Q: The target is an FlgN protein from Bacteriovoracales. What chemical problem does this site pose?

A: It is a long, mostly helical surface where hydrophobic patches lie among charged and polar side chains. A binder must cover those patches without burying charges unpaired. Every structure and binding outcome here is computed, not measured.

Q: The target sequence is: MATMEVFNKITRHLDLMGLLVNSTKSMINSCQNSRYDLVEQISENRERLINIIRLLQDDIESELQNNKTVYPQEDMDIFKAWIGDVTELVQENQRLDKECLNLLAKAKESTTKEISTVFKKRQQFQGYNLNNVKNR

The starting binder, a minibinder with two helices, is: MDKEEAKKLIKEVLKNNLEDVELAIELVLNFIILFIAIIIGNYLQKADDGEADEESKEEFIEELEEVFEEQFEILEKLFELKEEIEEALEEEE

Predicted starting complex, target first:
Amino acid sequence: MATMEVFNKITRHLDLMGLLVNSTKSMINSCQNSRYDLVEQISENRERLINIIRLLQDDIESELQNNKTVYPQEDMDIFKAWIGDVTELVQENQRLDKECLNLLAKAKESTTKEISTVFKKRQQFQGYNLNNVKNR
Amino acid sequence: MDKEEAKKLIKEVLKNNLEDVELAIELVLNFIILFIAIIIGNYLQKADDGEADEESKEEFIEELEEVFEEQFEILEKLFELKEEIEEALEEEE
């Protein structure tokens, strides 16, 4: 039973890692489309997902370490496949994080120039500060 | 969006990215420990079965070295990315 339960947890771990990769893609898309409301929601969801993944990995590792560390070749092949699949997902997510970092650098430069220009024009023409209406 | 809102948003995304990089570092480190334990356990089982010879010892060492090389390459890149994100966060402070 512990071996079957462990394999079910490994499958869930892979599914959650896939969701994490997809959430990084969603973050990039939201930044590219200026959907800043989605950025906050995605960030909160990712924090929960990361915590779930961490707990699940700790659970799997604890279960494997509490049993005998000797496993038949069949089980070792599954563990190797698990590690290989997670490693690929980690490498993909690393590449996406680098892409996101580059996007933020470009957005920072562009936003600073646009805000400065808009702020000067608003002060000239309107004489009011209307900037505090964004919270819904 | 004003400058302060943009700065807050960039900081939020950077902190979120840092969290998943730190998770990835944790995963890779834990995999190194777990995979070495599995490899050692397999070799010890061969020894108990009377199947441990010089060839199987060489295969065992080679398997350990391969795990270390592959996983440490990934780890190095993850630590490099972590440093890049931390530097970007310091700029926002």

How are mutants compared?

A: Each is made from the baseline, the best design so far, and judged against it. Edited residues always belong to the binder, and the residues they touch to the target.

Q: What do Glu5 to Arg and Glu63 to Ile do?

A: Glu5 grazes the target's Lys134, while Glu63 forms a salt bridge with Lys80. Computed binding stays about level. The pose shifts, Arg5 pairs with Glu40 and Ile63 makes no lasting contact, so one bridge may offset the other.

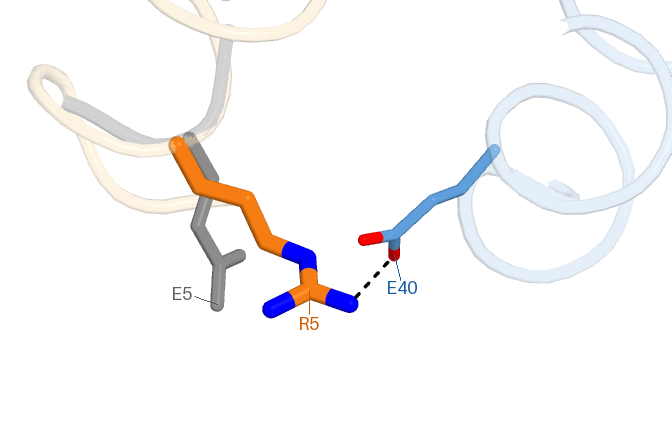
Glu5 to Arg beside Glu40, old binder overlaid on the new pose, with the old side chain gray, the new orange and target residues blue. Dashes in these pictures mark polar contacts in a single prediction; the text follows the consensus of the predictions, so the two can differ.

Q: And Leu81 to Ile with Glu84 to Tyr?

A: Leu81 rests on the target's Gln94 and Lys98; Glu84 skims Lys98 and Leu101. The calculation has no real preference. In a shifted pose, Ile81 meets Gln91 and Gln94 while Tyr84 covers Lys98, perhaps sharing leucine's former job.

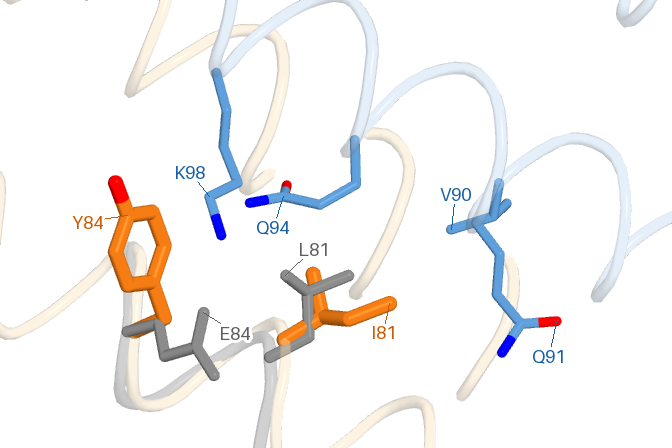
Leu81 to Ile and Glu84 to Tyr near Gln91, Gln94 and Lys98, poses overlaid.

Q: What about Lys8 to Glu, Leu23 to Glu, Asn30 to Pro and Gln71 to Lys?

A: Leu23 lies against the target's Ile50, Ile53 and Arg54, and Asn30 hydrogen-bonds to Glu61. Gln71 brushes Ile83 and Thr87; Lys8 is free. This mutant is a poorer predicted binder. Glu23 keeps Ile50 but approaches the like-charged Glu47, Pro30 loses the hydrogen bond, and Lys71 meets Ile83. Charge repulsion and a proline straining the helix are both plausible causes.

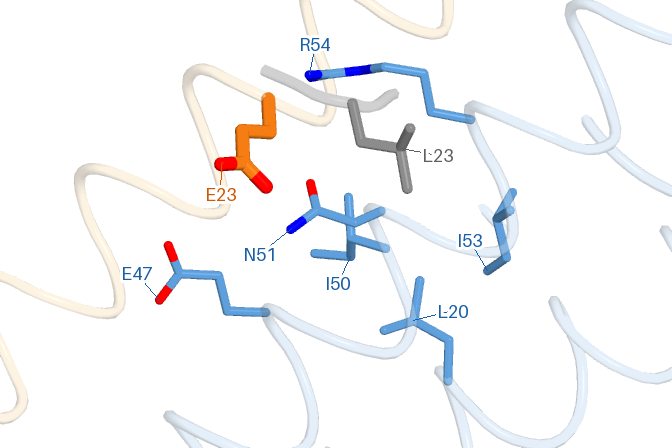
Leu23 to Glu among Glu47, Ile50, Ile53 and Arg54.

Q: Suppose Asp2 goes to Glu, Leu27 to Tyr, Phe31 to Leu and Glu92 to Asp?

A: Leu27 contacts the target's Met17, Gln57 and Val86, and Phe31 covers Trp82, Ile83 and Val86. Asp2 grazes Ile115; Glu92 pairs with Lys108. Little changes in silico. Tyr27 reaches Arg54 and makes a backbone hydrogen bond with Gln57, while Asp92 touches Lys108 without bridging. Leu31 retains all of phenylalanine's partners, suggesting that patch needs no ring.

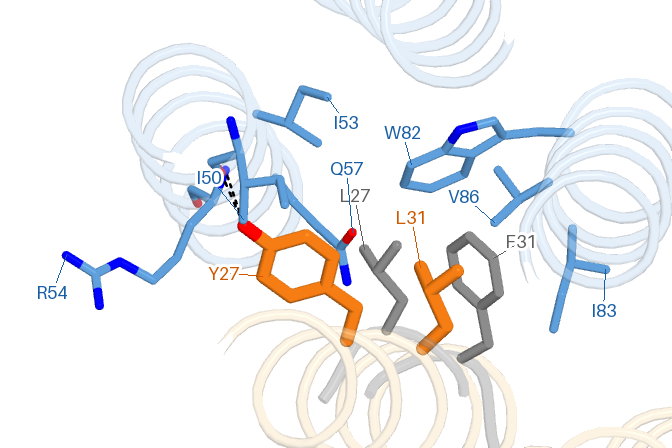
Phe31 to Leu and Leu27 to Tyr near Arg54, Gln57, Trp82, Ile83 and Val86.

Q: How do Leu9 to Met and Leu78 to Ala fare?

A: Leu9 sits on the target's Tyr36 and Val39, Leu78 on Val90 and Gln94. There is no clear predicted gain or loss. Met9 keeps both partners, while Ala78 scarcely reaches Gln94, so bulk at 78 seems dispensable here.

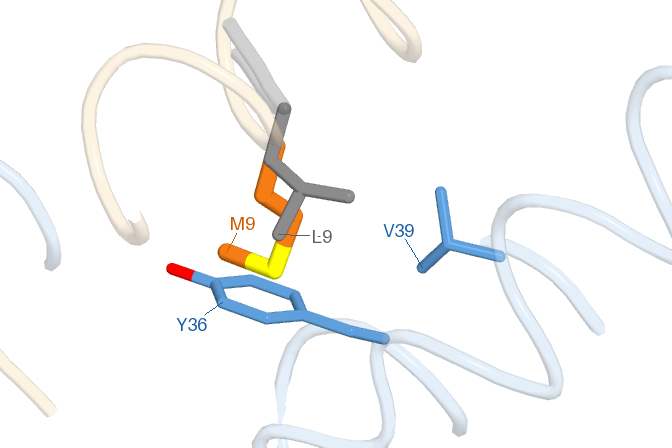
Leu9 to Met beside Tyr36 and Val39.

Q: What about Leu9 to Phe and Leu81 to Phe?

A: These leucines cover the target's Tyr36 and Val39, and Gln94 and Lys98, respectively. Computed binding goes down. Phe9 loses Val39, Phe81 keeps its partners, and the binder's Leu14 leaves Leu104. The rigid rings may disturb neighboring packing.

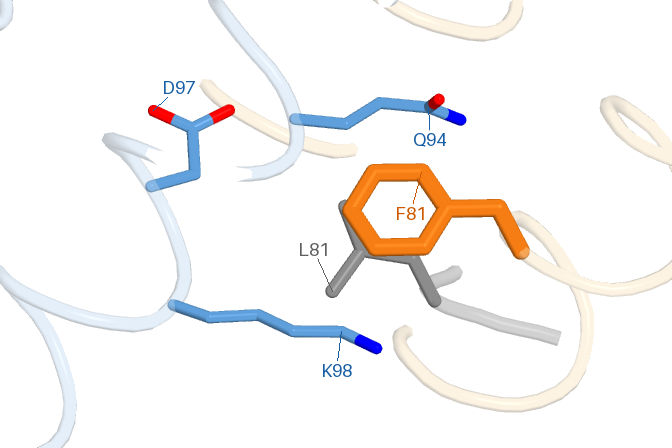
Leu81 to Phe near Gln94, Asp97 and Lys98.

Q: And Met1 to Asn with Asn17 to Asp?

A: Met1 touches the target's Tyr36, and Asn17 lies against Asp97. The calculation disfavors the pair. Asn1 loses hold, and Asp17 bridges to Arg46 but sits near the negative Asp97. Repulsion or the lost packing may outweigh the new bridge.

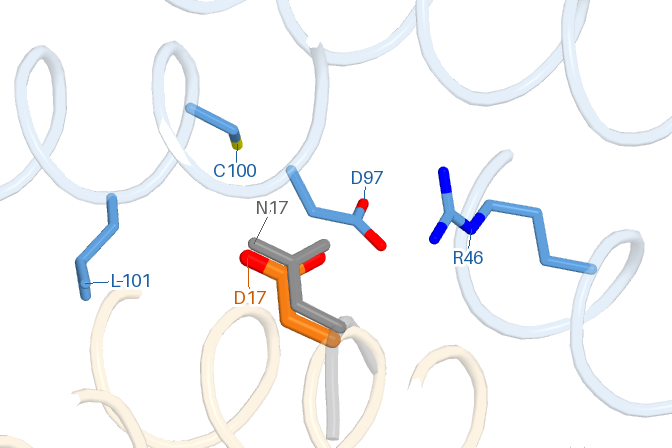
Asn17 to Asp near Arg46 and Asp97.

Q: What follows from Glu12 to Lys, Leu14 to Lys, Glu19 to Lys and Lys77 to Glu?

A: Glu12 contacts the target's Glu40 and Ser43, Glu19 is near Glu47, Leu14 rests on Leu104, and Lys77 skims Gln94. The mutant underperforms in silico. Lys12 and Lys19 do bridge to Glu44 and Glu47, but Lys14 moves to Leu101 and the binder's Glu91 loses its bridge to Lys108. Placing a charge against leucine may cost more than exposed ion pairs return.

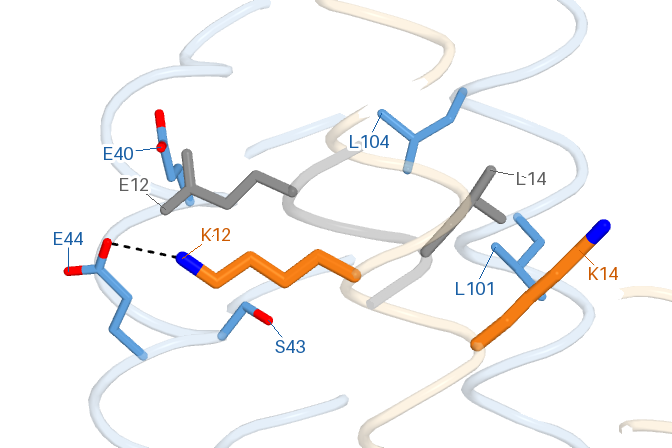
Glu12 to Lys and Leu14 to Lys near Glu40, Glu44, Leu101 and Leu104.

Q: What of Met1 to Val and Glu92 to Gln?

A: Met1 leans on the target's Tyr36, and Glu92 bridges to Lys108. Predicted binding holds steady. The pose moves, with Val1 keeping Tyr36 and adding a backbone hydrogen bond with Thr111. Gln92 disengages, so that bridge appears expendable.

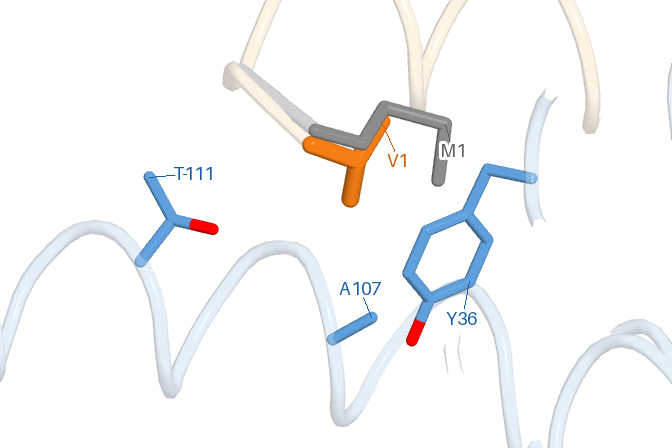
Met1 to Val near Tyr36 and Thr111, poses overlaid.

Q: And Asp2 to Ser with Phe35 to Trp?

A: Asp2 just reaches the target's Ile115; Phe35 lies on Lys80 and Ile83. The calculation rates this about even. In a shifted pose, Ser2 is free and Trp35 trades Ile83 for Met76, apparently an equal exchange.

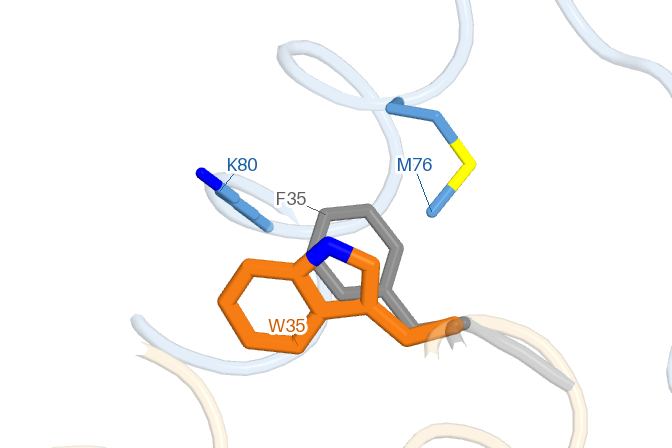
Phe35 to Trp beside Met76 and Lys80, poses overlaid.

Q: How about Lys3 to Ser, Ile10 to Leu, Glu84 to Arg and Glu91 to Arg?

A: Lys3 touches the target's Ile115, Ile10 and Glu91 engage Lys108, and Glu84 grazes Lys98 and Leu101. Computed binding hardly moves. Ser3 lets go, Leu10 finds Leu104, and Arg84 meets Leu101 and hydrogen-bonds to Asn102. Those contacts may compensate for Arg91 facing the positive Lys108.

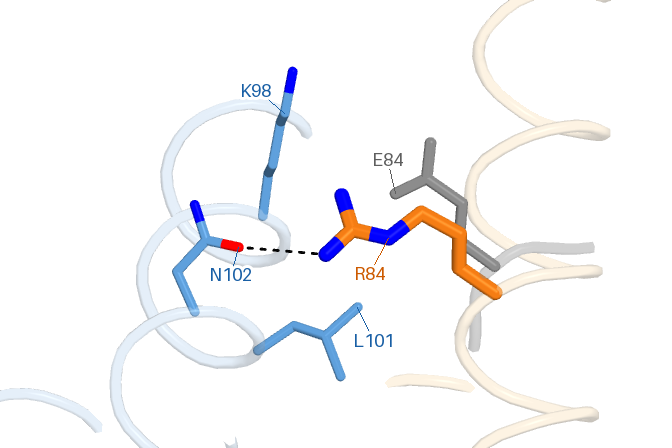
Glu84 to Arg near Lys98, Leu101 and Asn102.

Q: What happens with Asp2 to Val, Asn42 to Thr, Gln45 to Trp and Leu81 to Gln?

A: Asp2 and Asn42 brush the target's Ile115 and Met76, respectively. Gln45 contacts Val70, and Leu81 covers Gln94 and Lys98. The predicted loss is large. Val2 and Thr42 remain marginal, Trp45 keeps Val70, and Gln81 hydrogen-bonds to Gln94 but leaves Lys98. Position 81 may prefer an aliphatic side chain, though these modest changes hardly explain such a drop.

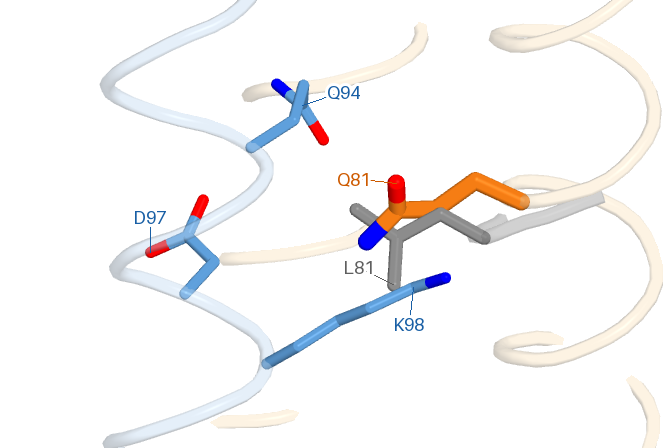
Leu81 to Gln near Gln94, Asp97 and Lys98.

Q: And Leu27 to His, Ile38 to Val, Gln71 to Met and Ile74 to Leu?

A: Leu27 contacts the target's Met17, Gln57 and Val86; Ile38, Met76 and Phe79; Ile74, Thr87 and Gln91. Gln71 skims Ile83 and Thr87. Computed binding goes down sharply. His27 has only a backbone hydrogen bond with Gln57, Val38 trades Phe79 for Tyr71, Leu74 trades Thr87 for Val90, and Met71 stays peripheral. Burying histidine or uncovering Phe79 could be costly, but neither is isolated.

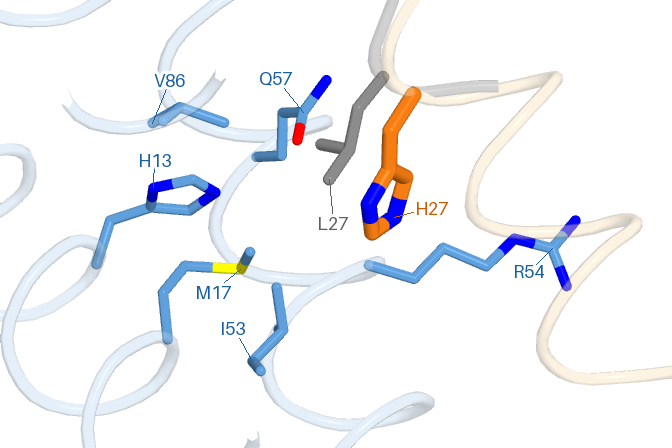
Leu27 to His near Met17, Arg54, Gln57 and Val86.

Q: What about Ala24 to Ile, Leu27 to Ala, Phe31 to Ser and Phe35 to Trp?

A: Ala24 touches the target's Val90, and Leu27 meets Met17, Gln57 and Val86. Phe31 covers Trp82, Ile83 and Val86; Phe35, Lys80 and Ile83. This is a better predicted binder, and it becomes the baseline with all four edits. Ile24 and Ser31 make only glancing contacts, and Ala27 has a backbone hydrogen bond with Gln57. Trp35 now spans Met76, Phe79, Lys80 and Ile83. Since tryptophan brought no predicted gain earlier, smaller residues at 27 and 31 may let it seat more fully.

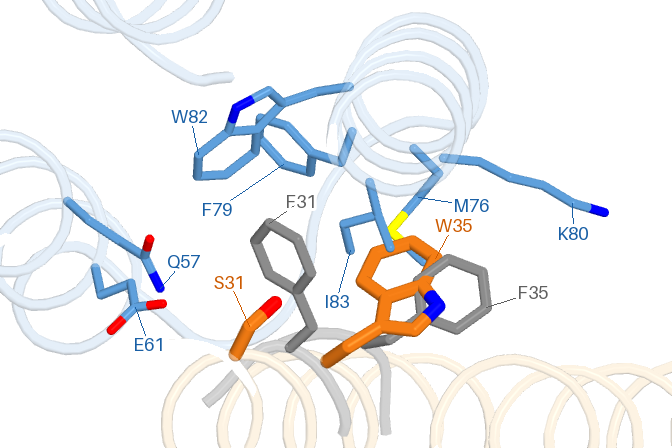
Phe35 to Trp and Phe31 to Ser near Gln57, Met76, Phe79, Lys80 and Ile83.

Q: From there, what do Ser31 to Leu and Ile32 to Tyr do?

A: Ser31 grazes the target's Gln57, Glu61 and Ile83, while Ile32 has no stable partner. The mutant outperforms the baseline in silico and replaces it. Leu31 covers Gln57, Trp82, Ile83 and Val86, and Tyr32 lies on Ile83 and hydrogen-bonds to Thr87. Fuller coverage of this hydrophobic patch probably helps, though the credit cannot be divided.

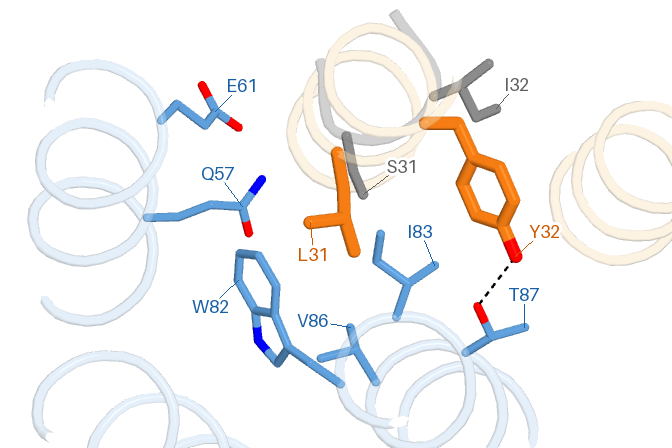
Ser31 to Leu and Ile32 to Tyr near Trp82, Ile83, Val86 and Thr87.

Q: And Leu14 to Thr with Glu73 to Asp?

A: Leu14 rests on the target's Leu104; Glu73 skims Gln91. Predicted binding is essentially unchanged, so the baseline stays. Thr14 only brushes Leu101 and Leu104, and Asp73 is free, suggesting that neither original contact is essential.

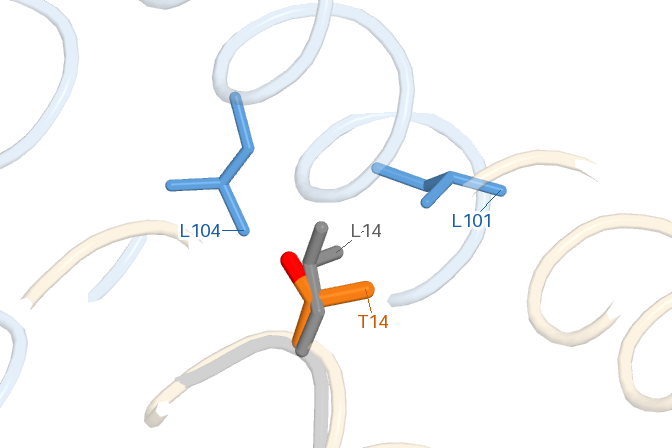
Leu14 to Thr beside Leu101 and Leu104.

Q: Which design is best overall?

A: The one carrying Ile24, Ala27, Leu31, Tyr32 and Trp35. It is a far better predicted binder than the start, with a confidently modelled interface.

Its sequence is: MDKEEAKKLIKEVLKNNLEDVELIIEAVLNLYILWIAIIIGNYLQKADDGEADEESKEEFIEELEEVFEEQFEILEKLFELKEEIEEALEEEE

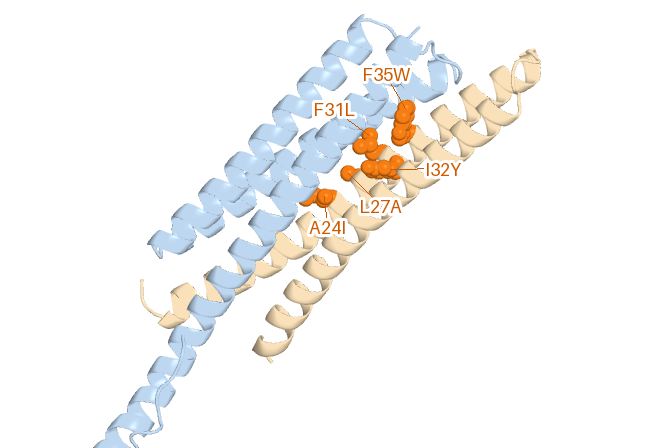
The final complex, target pale blue and binder pale orange, with side chains that differ from the start as orange spheres.

Q: What does this target want from a binder?

A: The predictions favor close hydrophobic coverage by the first helix: Trp35 and Ile38 over the target's Met76 and Phe79, Leu31 over Trp82, Ile83 and Val86, and Tyr32 reaching Thr87. They favor this with a small residue at binder position 27.

The best model also keeps aliphatic side chains at binder positions 23, 24, 74 and 81, against the target's Ile50, Val90 and Gln94. The binder's Asp20 and Glu26 pair with the target's Arg46 and Arg54, though neither is tested by an edit.

Extra salt bridges bring no predicted gain in these mutants. The calculation disfavors combinations that put charges at binder positions 14, 17 or 23, proline at 30, histidine at 27, or phenylalanine or glutamine at 81. Each comes with other edits, so these are cautions rather than isolated effects.